Antibody substitutions against a helix-turn-helix regulator

The starting design was an antibody Fv modelled against a helix-turn-helix transcriptional regulator from Azospirillaceae.

Target: MTVTLTFREAECLRLLAEGEGVKHIAFELGIKPKSVDAYLLRARRKLGAKTSTHAVAVAMSMGLLKP

Starting design: VH: QVQLVQSGAEVKKPGASVKVSCKASGYTFTQHIMHWVRQAPGQRPEWMGWIDPDDGETKYSQKFQDRVNLTRDTSASTVFMELINLRFEDTAIYYCIRHDTRAPWGQGTLVTVSS VL: EIVLTQSPLSLPVTLGQPASISCRSSQDLDSLDGPPQLNWFQQRPGQSPRRLIYKVSNRASGVPDRFSGSGSGTDFTLRISRVEAEDIGVYYCMQGYDYDFTFGQGTRLEIK

Structure prediction before any mutation:
């Protein structure tokens, strides 16, 4: 079973794991907060996670996030 | 590499309008908000507004909201800034700027308003 | 509406000496959601502004290590450890919180 996050999905999760809120992630990536929410939702679904916090933990345990 | 190439200098009379283009390349055009900023001689840069090229949503500075209109043509990867009812104080260099801390500014477009 | 106030507005320095430029924000930038989006730009005569520092202290690509940024809350500083002749120009701080860019007044760096 292989989970593949897009670059945007992984970027959003990594920044969230670093403690940035959705508005700050959106600002840093140059997109709108709704777009960050969509990327995080897609990442959660791919990882089988119920929350973004859960998704970060799962992604880190699978080695999907680059520091 | 990211490039923002703007249209050439314009000379206008008071009361006219101007439309400046900014063609983007080197990235996915619809994935980054684009800002417009102007700089009058000897002055600090002044933010005018942004456009999201994905859906065309805009936000304008309160100072310019009655006179500025931002649009885009996604097939040409180009944003446009139109400023109407030009005054002498609108003489400035106008820049497009991708919303990213690493992207360069457009080269600038000098708009001169003189009678 | 975040206002940035720079000091000094004119900064004469001797080549090889350090220089410091101050930027004060009307709002505490640490109280915003996430790290401060405080930037420093250099504008050489006749050129467009060039980003030097982003997110308070990160140097942009190609910027010499003699440039550094620091600060928090309402007080931010750009430091040049040893001024060179090519550093002549105007320096602006800029913040981009909530996508409404605002700039400081600029500090003109000149060689004595």
């Amino acid at each position: 079973m292989t989970v593949t996050l897009t670059f945007r999905e992984a970027e959003c999760l990594r920044l969230l794991a670093e403690g940035e809120g959705v508005k700050h992630i959106a600002f840093e990536l140059g997109i709108k907060p709704k777009s960050v929410d969509a990327y995080l939702l897609r990442a959660r679904r791919k990882l089988g996670a119920k929350t973004s916090t859960h998704a970060v933990a799962v992604a880190m345990s699978m080695g999907l996030l680059k520091p | 590499q990211v490039q923002l190439v703007q249209s050439g200098a314009e000379v206008k009379k008071p009361g006219a309008s101007v439309k400046v283009s900014c063609k983007a390349s080197g990235y996915t055009f619809t994935q980054h908000i684009m800002h417009w900023v102007r700089q009058a001689p000897g002055q600090r840069p002044e933010w005018m507004g942004w456009i999201d090229p994905d859906d065309g949503e805009t936000k304008y500075s309160q100072k310019f909201q009655d006179r500025v209109n931002l649009t885009r043509d996604t097939s040409a990867s180009t944003v446009f800034m139109e400023l109407i009812n030009l005054r002498f104080e609108d003489t400035a260099i106008y820049y497009c700027i991708r919303h990213d801390t690493r992207a360069p500014w457009g080269q600038g477009t000098l708009v001169t308003v003189s009678s | 509406e975040i206002v940035l106030t720079q000091s000094p507005l004119s900064l004469p320095v001797t080549l090889g000496q350090p220089a410091s430029i101050s930027c004060r924000s009307s709002q505490d930038l640490d109280s915003l959601d996430g790290p401060p989006q405080l930037n420093w730009f250099q504008q050489r005569p006749g050129q467009s502004p060039r980003r030097l520092i982003y997110k308070v202290s990160n140097r942009a690509s190609g910027v010499p290590d003699r440039f550094s940024g620091s600060g928090s809350g309402t007080d931010f500083t750009l430091r040049i450890s040893r001024v060179e002749a090519e550093d002549i120009g105007v320096y602006y701080c800029m913040q981009g919180y909530d996508y409404d860019f605002t700039f400081g007044q600029g500090t003109r760096l000149e060689i004595k």

Numbering runs sequentially along each chain. Binder residues are marked VH or VL, and unmarked residues belong to the target. All structures, and all judgments of whether binding rose, fell or held, came from computation rather than measurement.

The Fv sat across a target helix and the loop following it. On the helix, VL Pro35 rested against His24, VL Lys55 paired with Glu28, and VH His99, VL Gln37 and VL Tyr99 surrounded Phe27. At the loop, VH Ile33 made a backbone hydrogen bond with Gly30, while VH Asp52, Asp55 and Glu57 formed salt bridges with Lys32. Each round altered the incumbent, the best design so far.

1. The first round changed VL valine 56 to lysine and VL phenylalanine 101 to tyrosine. Neither original residue touched the target steadily. Predicted affinity was essentially unchanged, and the starting design stayed. The replacements also made no steady contact, which probably explains the tie, although contacts appeared elsewhere, including VH Trp50 against Lys32.

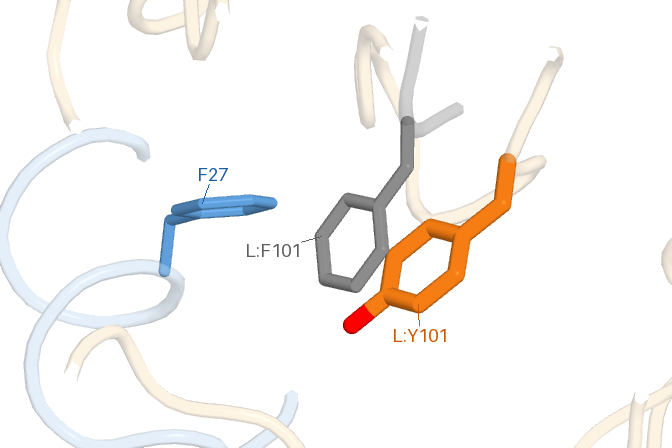
VL phenylalanine 101 to tyrosine near Phe27, with the old side chain gray, the new one orange and target residues blue. Dashes in these pictures mark polar contacts in a single prediction; the text follows the consensus of the predictions, so the two can differ.

2. VH aspartate 52 to glycine was paired with VL aspartate 33 to glutamate. In CDR-H2, VH Asp52 had lain against Lys32 and formed a salt bridge with it; VL Asp33 had only grazed Lys23 and His24. The calculation disfavored the pair. The variant could not be placed reliably, so its contacts were unknown, but removing a charged partner of Lys32 was a plausible cause.

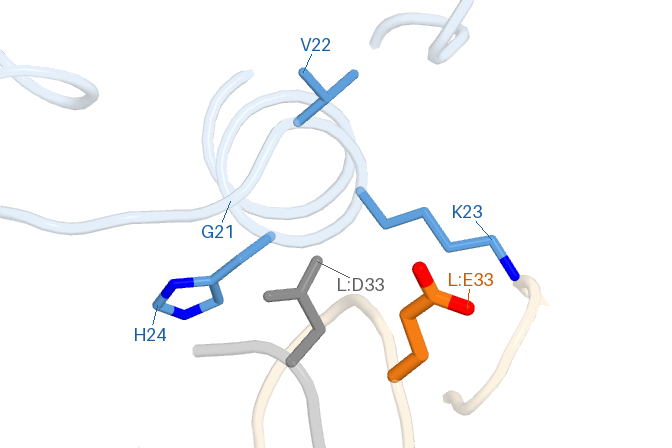
VL aspartate 33 to glutamate beside Lys23 and His24.

3. Next came VH isoleucine 33 to glutamate and VL tyrosine 97 to phenylalanine. The isoleucine, in CDR-H1, had bonded to Gly30 through its backbone, and the tyrosine had brushed Lys23 and Phe27. Predicted affinity fell, and the binding geometry became uncertain. A carboxylate may have been costly to bury beside Gly30 and Ile31, though the lost tyrosine hydroxyl could also have mattered.

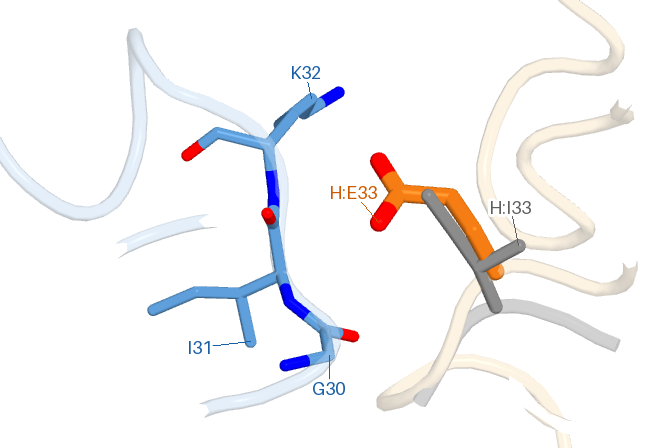
VH isoleucine 33 to glutamate beside Gly30, Ile31 and Lys32.

4. This round combined VH aspartate 52 to proline, at the Lys32 salt bridge, with VL tyrosine 97 to aspartate, at the fringe of Lys23 and Phe27. The result was a predicted loss, with no dependable model of the complex. Proline removes the charge and constrains the backbone, while aspartate is a poor neighbour for an aromatic ring; either could have contributed.

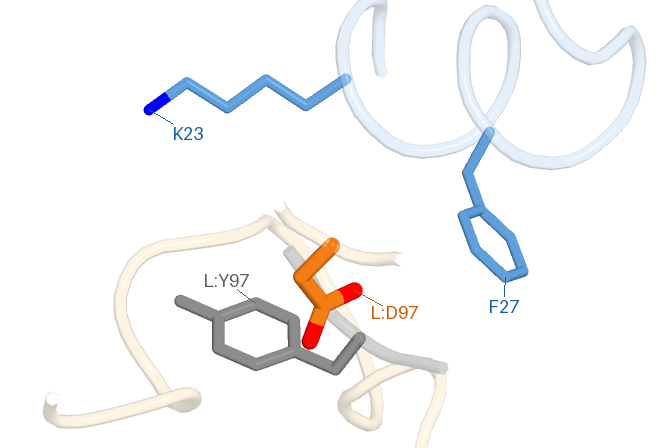
VL tyrosine 97 to aspartate near Lys23 and Phe27.

5. VH aspartate 52 to asparagine altered the same Lys32 partner, while VL aspartate 33 to glutamate again lengthened a residue skimming Lys23 and His24. The variant was inferior by the score and had no trustworthy placement. Asparagine keeps the shape of aspartate without its charge, suggesting that charge mattered, but the accompanying substitution prevented a clean test.

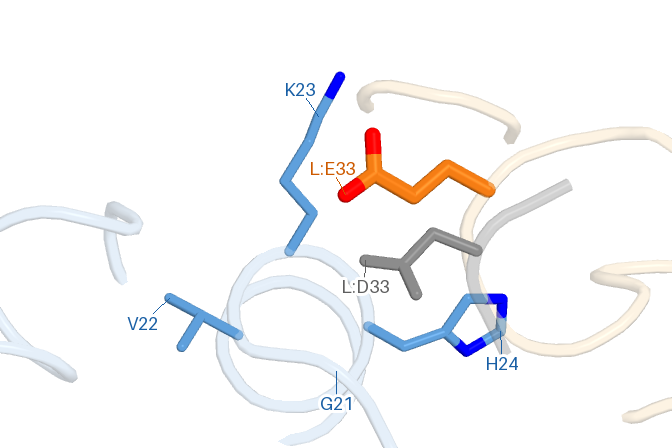
VL aspartate 33 to glutamate near Lys23 and His24, laid onto the earlier design's pose.

6. The substitutions were VH threonine 101 to lysine, in CDR-H3, and VL glutamine 37 to glutamate, in CDR-L1. The threonine had made no steady contact, and the glutamine had rested against Phe27. Predicted affinity rose, and both were carried forward. VH Lys101 lay along Glu28 and formed a salt bridge with it, while VL Glu37 kept the Phe27 contact. Elsewhere, VH His32 bonded to the Leu29 backbone and VH Ile33 met Ile31. The new charge pair was the likeliest explanation, although it was never tested alone.

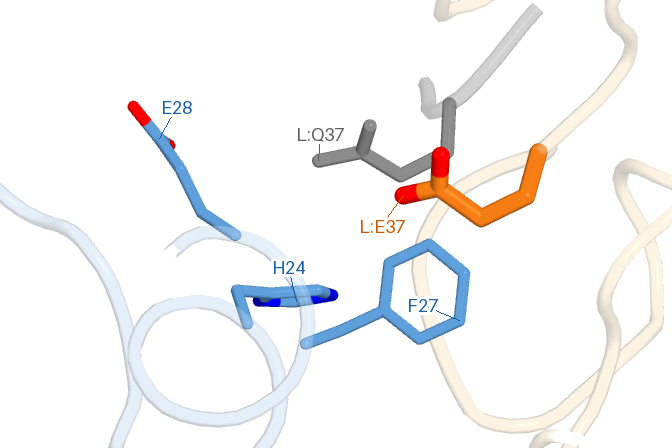
VL glutamine 37 to glutamate with His24, Phe27 and Glu28.

7. VH isoleucine 33 to tyrosine came with VL tyrosine 99 to glycine. The isoleucine had fitted against Gly30 and Ile31. The CDR-L3 tyrosine had leaned on Phe27 and hydrogen-bonded to the backbone of Ala26, Phe27 and Ile31. A large predicted loss followed, and the pose was unresolved. Glycine stripped away a well-connected side chain, while a ring at VH 33 may have crowded the target loop.

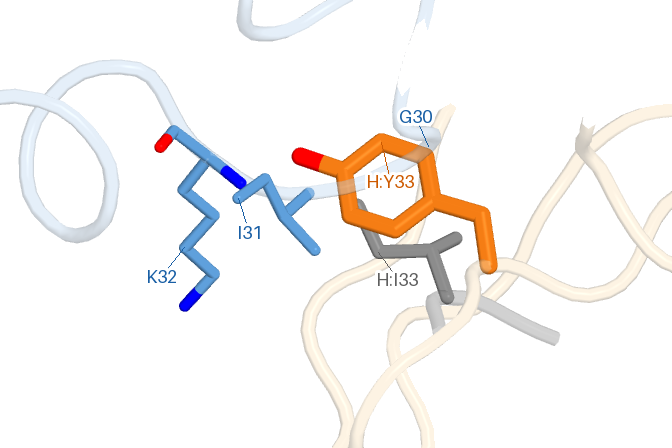
VH isoleucine 33 to tyrosine beside Gly30, Ile31 and Lys32.

8. VL tyrosine 99 to tryptophan was tried with VL aspartate 100 to isoleucine. The tyrosine had made the Phe27 contact and hydrogen bonds just described, whereas the aspartate had no steady partner. The calculation favored this variant, which became the incumbent. VL Trp99 spread across Lys23, Ala26, Phe27 and Pro33, keeping only the hydrogen bond to Ile31, and VL Ile100 stayed clear of the target. VH Trp50 met Lys32, and VH His32 lost its bond to Leu29. Broader nonpolar contact by the larger ring probably outweighed the lost bonds, though removing the neighbouring charge may also have helped.

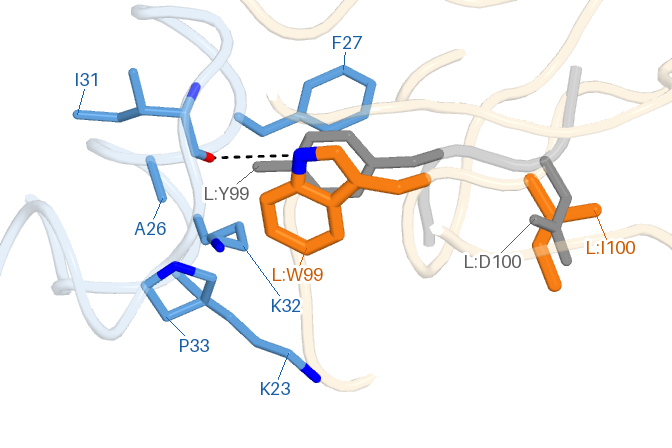
VL tyrosine 99 to tryptophan and VL aspartate 100 to isoleucine with Lys23, Ala26, Phe27, Ile31 and Pro33.

9. VH glutamine 31 to arginine accompanied VH aspartate 52 to threonine. The glutamine's backbone had hydrogen-bonded to Arg8, and the aspartate had paired with Lys32. Predicted affinity fell sharply, leaving no credible docking arrangement. The new arginine might have repelled Arg8, and threonine could not replace the salt bridge.

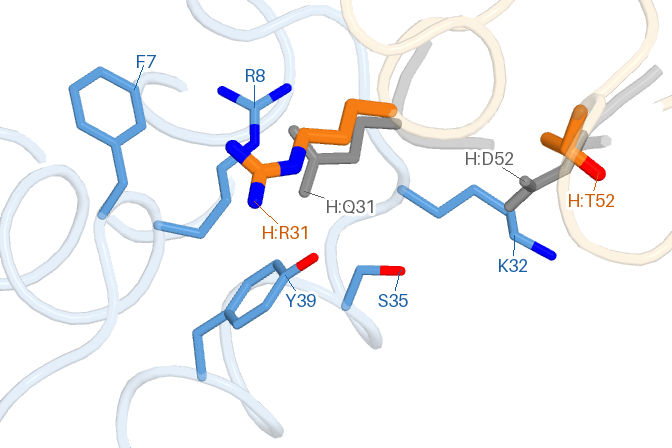
VH glutamine 31 to arginine and VH aspartate 52 to threonine with Arg8 and Lys32.

10. This round made VH isoleucine 33 to leucine and VL proline 36 to valine. The isoleucine had touched Gly30 and Ile31, while the proline had no steady contact. The pair brought a predicted gain and was kept. VH Leu33 preserved the backbone bond to Gly30 and now lay against Ile31 and Lys32, and VH Gln31 settled against Arg8. VL Val36 made no steady contact. Leucine's different branching may have fitted the target loop better, or valine may have helped indirectly by reshaping CDR-L1.

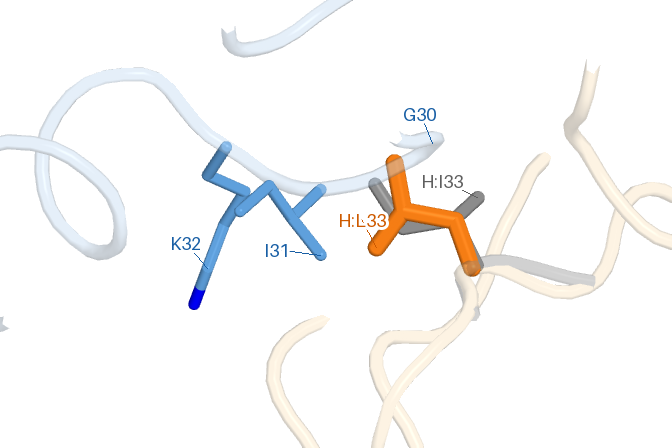
VH isoleucine 33 to leucine beside Gly30, Ile31 and Lys32.

11. VH glutamine 31 to asparagine and VH leucine 33 to glutamate altered residues that had touched Arg8 and the Gly30 to Lys32 loop, respectively. The variant was far inferior by the score, and its position was uncertain. As in round 3, glutamate probably suited the nonpolar Ile31 poorly, despite the nearby lysine. The shorter asparagine may also have lost contact with Arg8.

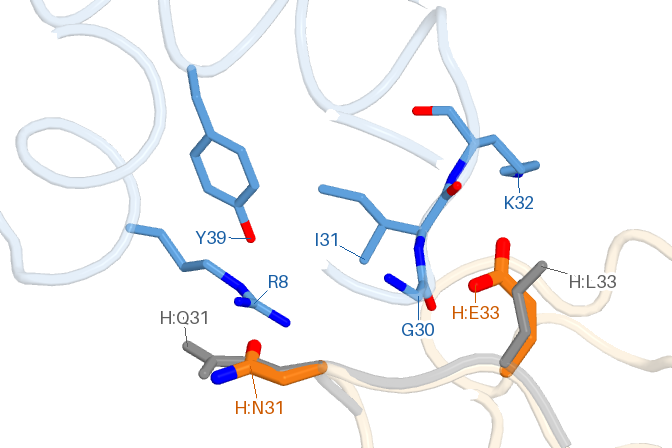
VH leucine 33 to glutamate and VH glutamine 31 to asparagine with Arg8, Gly30, Ile31 and Lys32, laid onto the earlier design's pose.

12. VH leucine 33 to phenylalanine was combined with VH aspartate 55 to asparagine. The leucine had nestled against Ile31 and Lys32, and the aspartate had formed a salt bridge with Lys32. The calculation strongly disfavored them and gave no reliable pose. Aromatic bulk and the loss of a negative charge were both plausible causes.

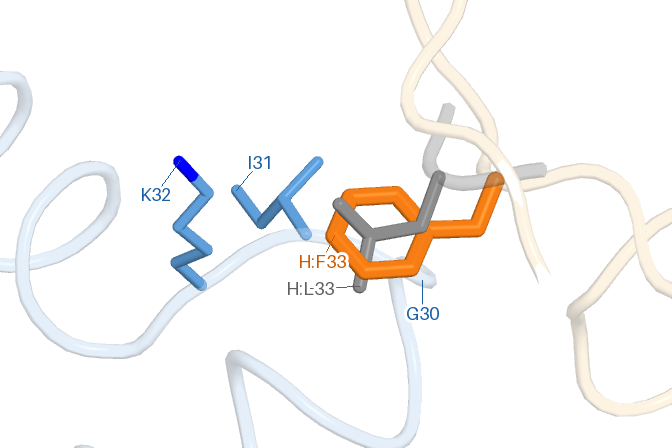
VH leucine 33 to phenylalanine beside Gly30, Ile31 and Lys32.

13. VH glutamine 31 to glutamate changed the neighbour of Arg8, and VH aspartate 52 to glutamine changed a partner of Lys32. The predicted loss was large, with no secure placement. Glutamate might have attracted Arg8, but any benefit was hidden, perhaps because VH 52 had once more lost its charge.

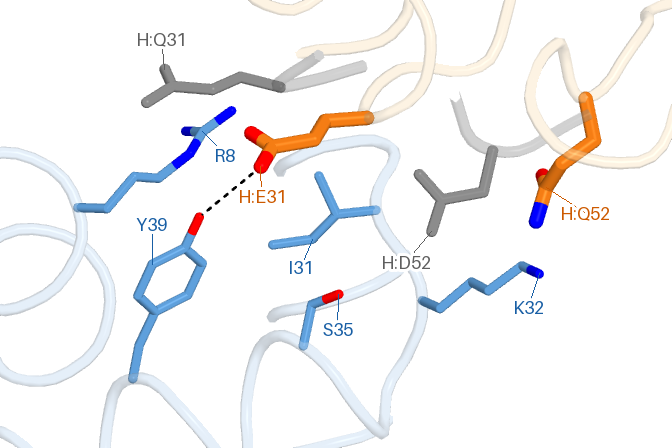
VH glutamine 31 to glutamate and VH aspartate 52 to glutamine with Arg8, Ile31 and Lys32.

14. Here the substitutions were VH glutamate 57 to valine and VL glycine 34 to lysine. The glutamate had by now formed salt bridges with Lys32 and Lys34, while the glycine only skirted Lys23 and His24. Predicted affinity dropped steeply, and the complex could not be modelled with confidence. Removing an acid near two lysines and adding a base near another probably worsened the charge match.

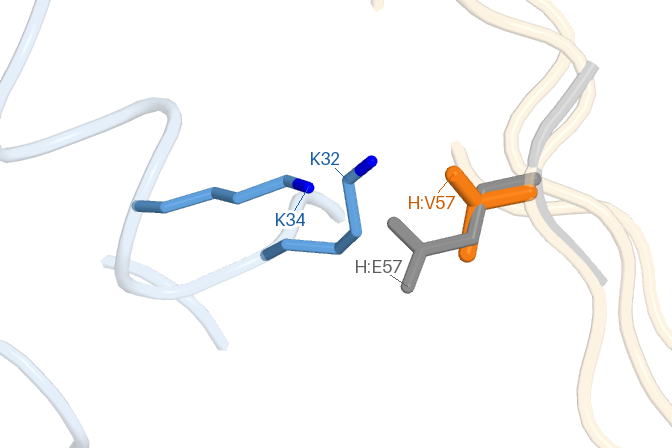
VH glutamate 57 to valine near Lys32 and Lys34, laid onto the earlier design's pose.

15. VH leucine 33 to methionine and VH aspartate 55 to glutamate replaced the residue against Ile31 and a salt-bridge partner of Lys32. By the score the variant was much inferior, and its pose was undetermined. Both substitutions preserved the general chemistry, so side-chain length or shape may have mattered, but no contacts were available to explain the loss.

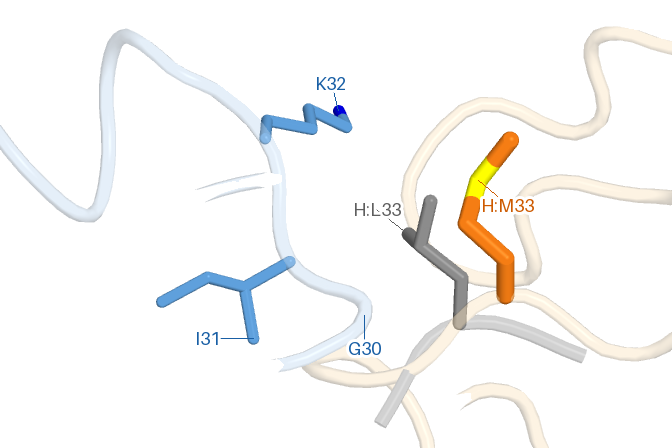
VH leucine 33 to methionine beside Gly30, Ile31 and Lys32.

16. VH alanine 103 to serine was paired with VL glycine 96 to threonine. The alanine had no steady contact, and the CDR-L3 glycine had scarcely reached Phe27. A predicted gain made this variant the incumbent. VL Thr96 pressed against Phe27, plausibly filling a gap beside the ring, while VH Ser103 remained out of contact. The gain came even though VL Lys55 lost its salt bridge to Glu28, and VH Leu33 and Asp52 no longer lay snugly against Lys32.

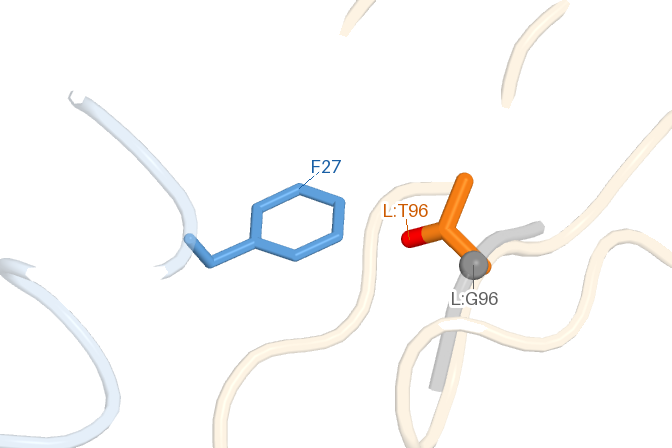
VL glycine 96 to threonine beside Phe27.

17. VH aspartate 55 to leucine came with VH histidine 99 to phenylalanine. The aspartate had paired with Lys32; the CDR-H3 histidine had touched Phe27 and Gly30 and hydrogen-bonded to the Phe27 backbone. Predicted affinity fell heavily, and no convincing pose emerged. Neither new side chain could make its predecessor's polar interaction, which probably contributed.

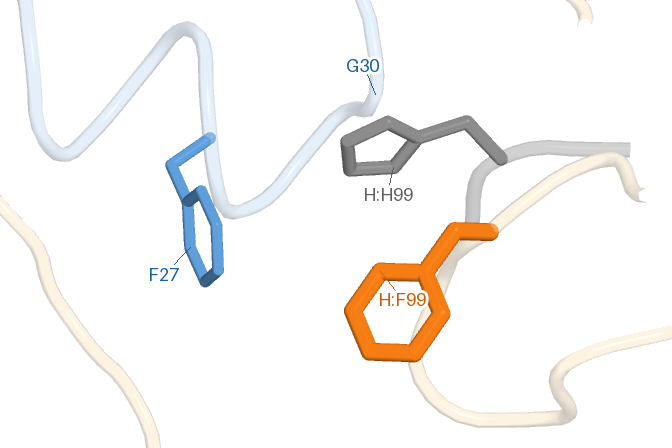
VH histidine 99 to phenylalanine beside Phe27 and Gly30.

The best design overall came from round 16 and carried the substitutions of rounds 6, 8, 10 and 16. It was far superior to the start by the score, although its predicted interface was only moderately confident.

Final design: VH: QVQLVQSGAEVKKPGASVKVSCKASGYTFTQHLMHWVRQAPGQRPEWMGWIDPDDGETKYSQKFQDRVNLTRDTSASTVFMELINLRFEDTAIYYCIRHDKRSPWGQGTLVTVSS VL: EIVLTQSPLSLPVTLGQPASISCRSSQDLDSLDGPVELNWFQQRPGQSPRRLIYKVSNRASGVPDRFSGSGSGTDFTLRISRVEAEDIGVYYCMQTYDWIFTFGQGTRLEIK

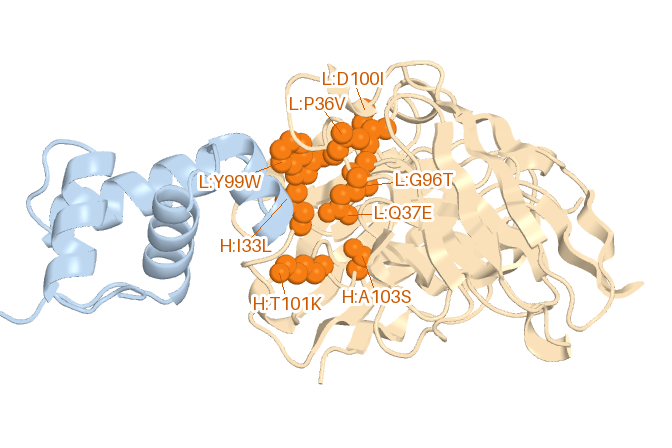
The final complex, with the target pale blue, the binder pale orange and side chains that differ from the start as orange spheres.

Because substitutions came in pairs, the preferences at individual positions remained inferences. The predictions favored close packing around Phe27, with a broad aromatic at VL 99, threonine at VL 96, and support from VL Pro35 and Glu37. They favored VH His99 and Leu33 for hydrogen bonds to the target backbone and a compact fit at Gly30 and Ile31, with VH Gln31 beside Arg8. They also favored complementary charges: VH Asp52, Asp55 and Glu57 facing Lys32, the last also reaching Lys34, and VH Lys101 facing Glu28. The changes to avoid, by these predictions, were neutralizing the CDR-H2 acids, placing an acidic or aromatic side chain at VH 33, and removing the ring at VL 99 or the hydrogen-bonding side chain at VH 99. Even the conservative pairing of methionine at VH 33 with glutamate at VH 55 was disfavored, suggesting that the target loop required a particular shape as well as suitable chemistry.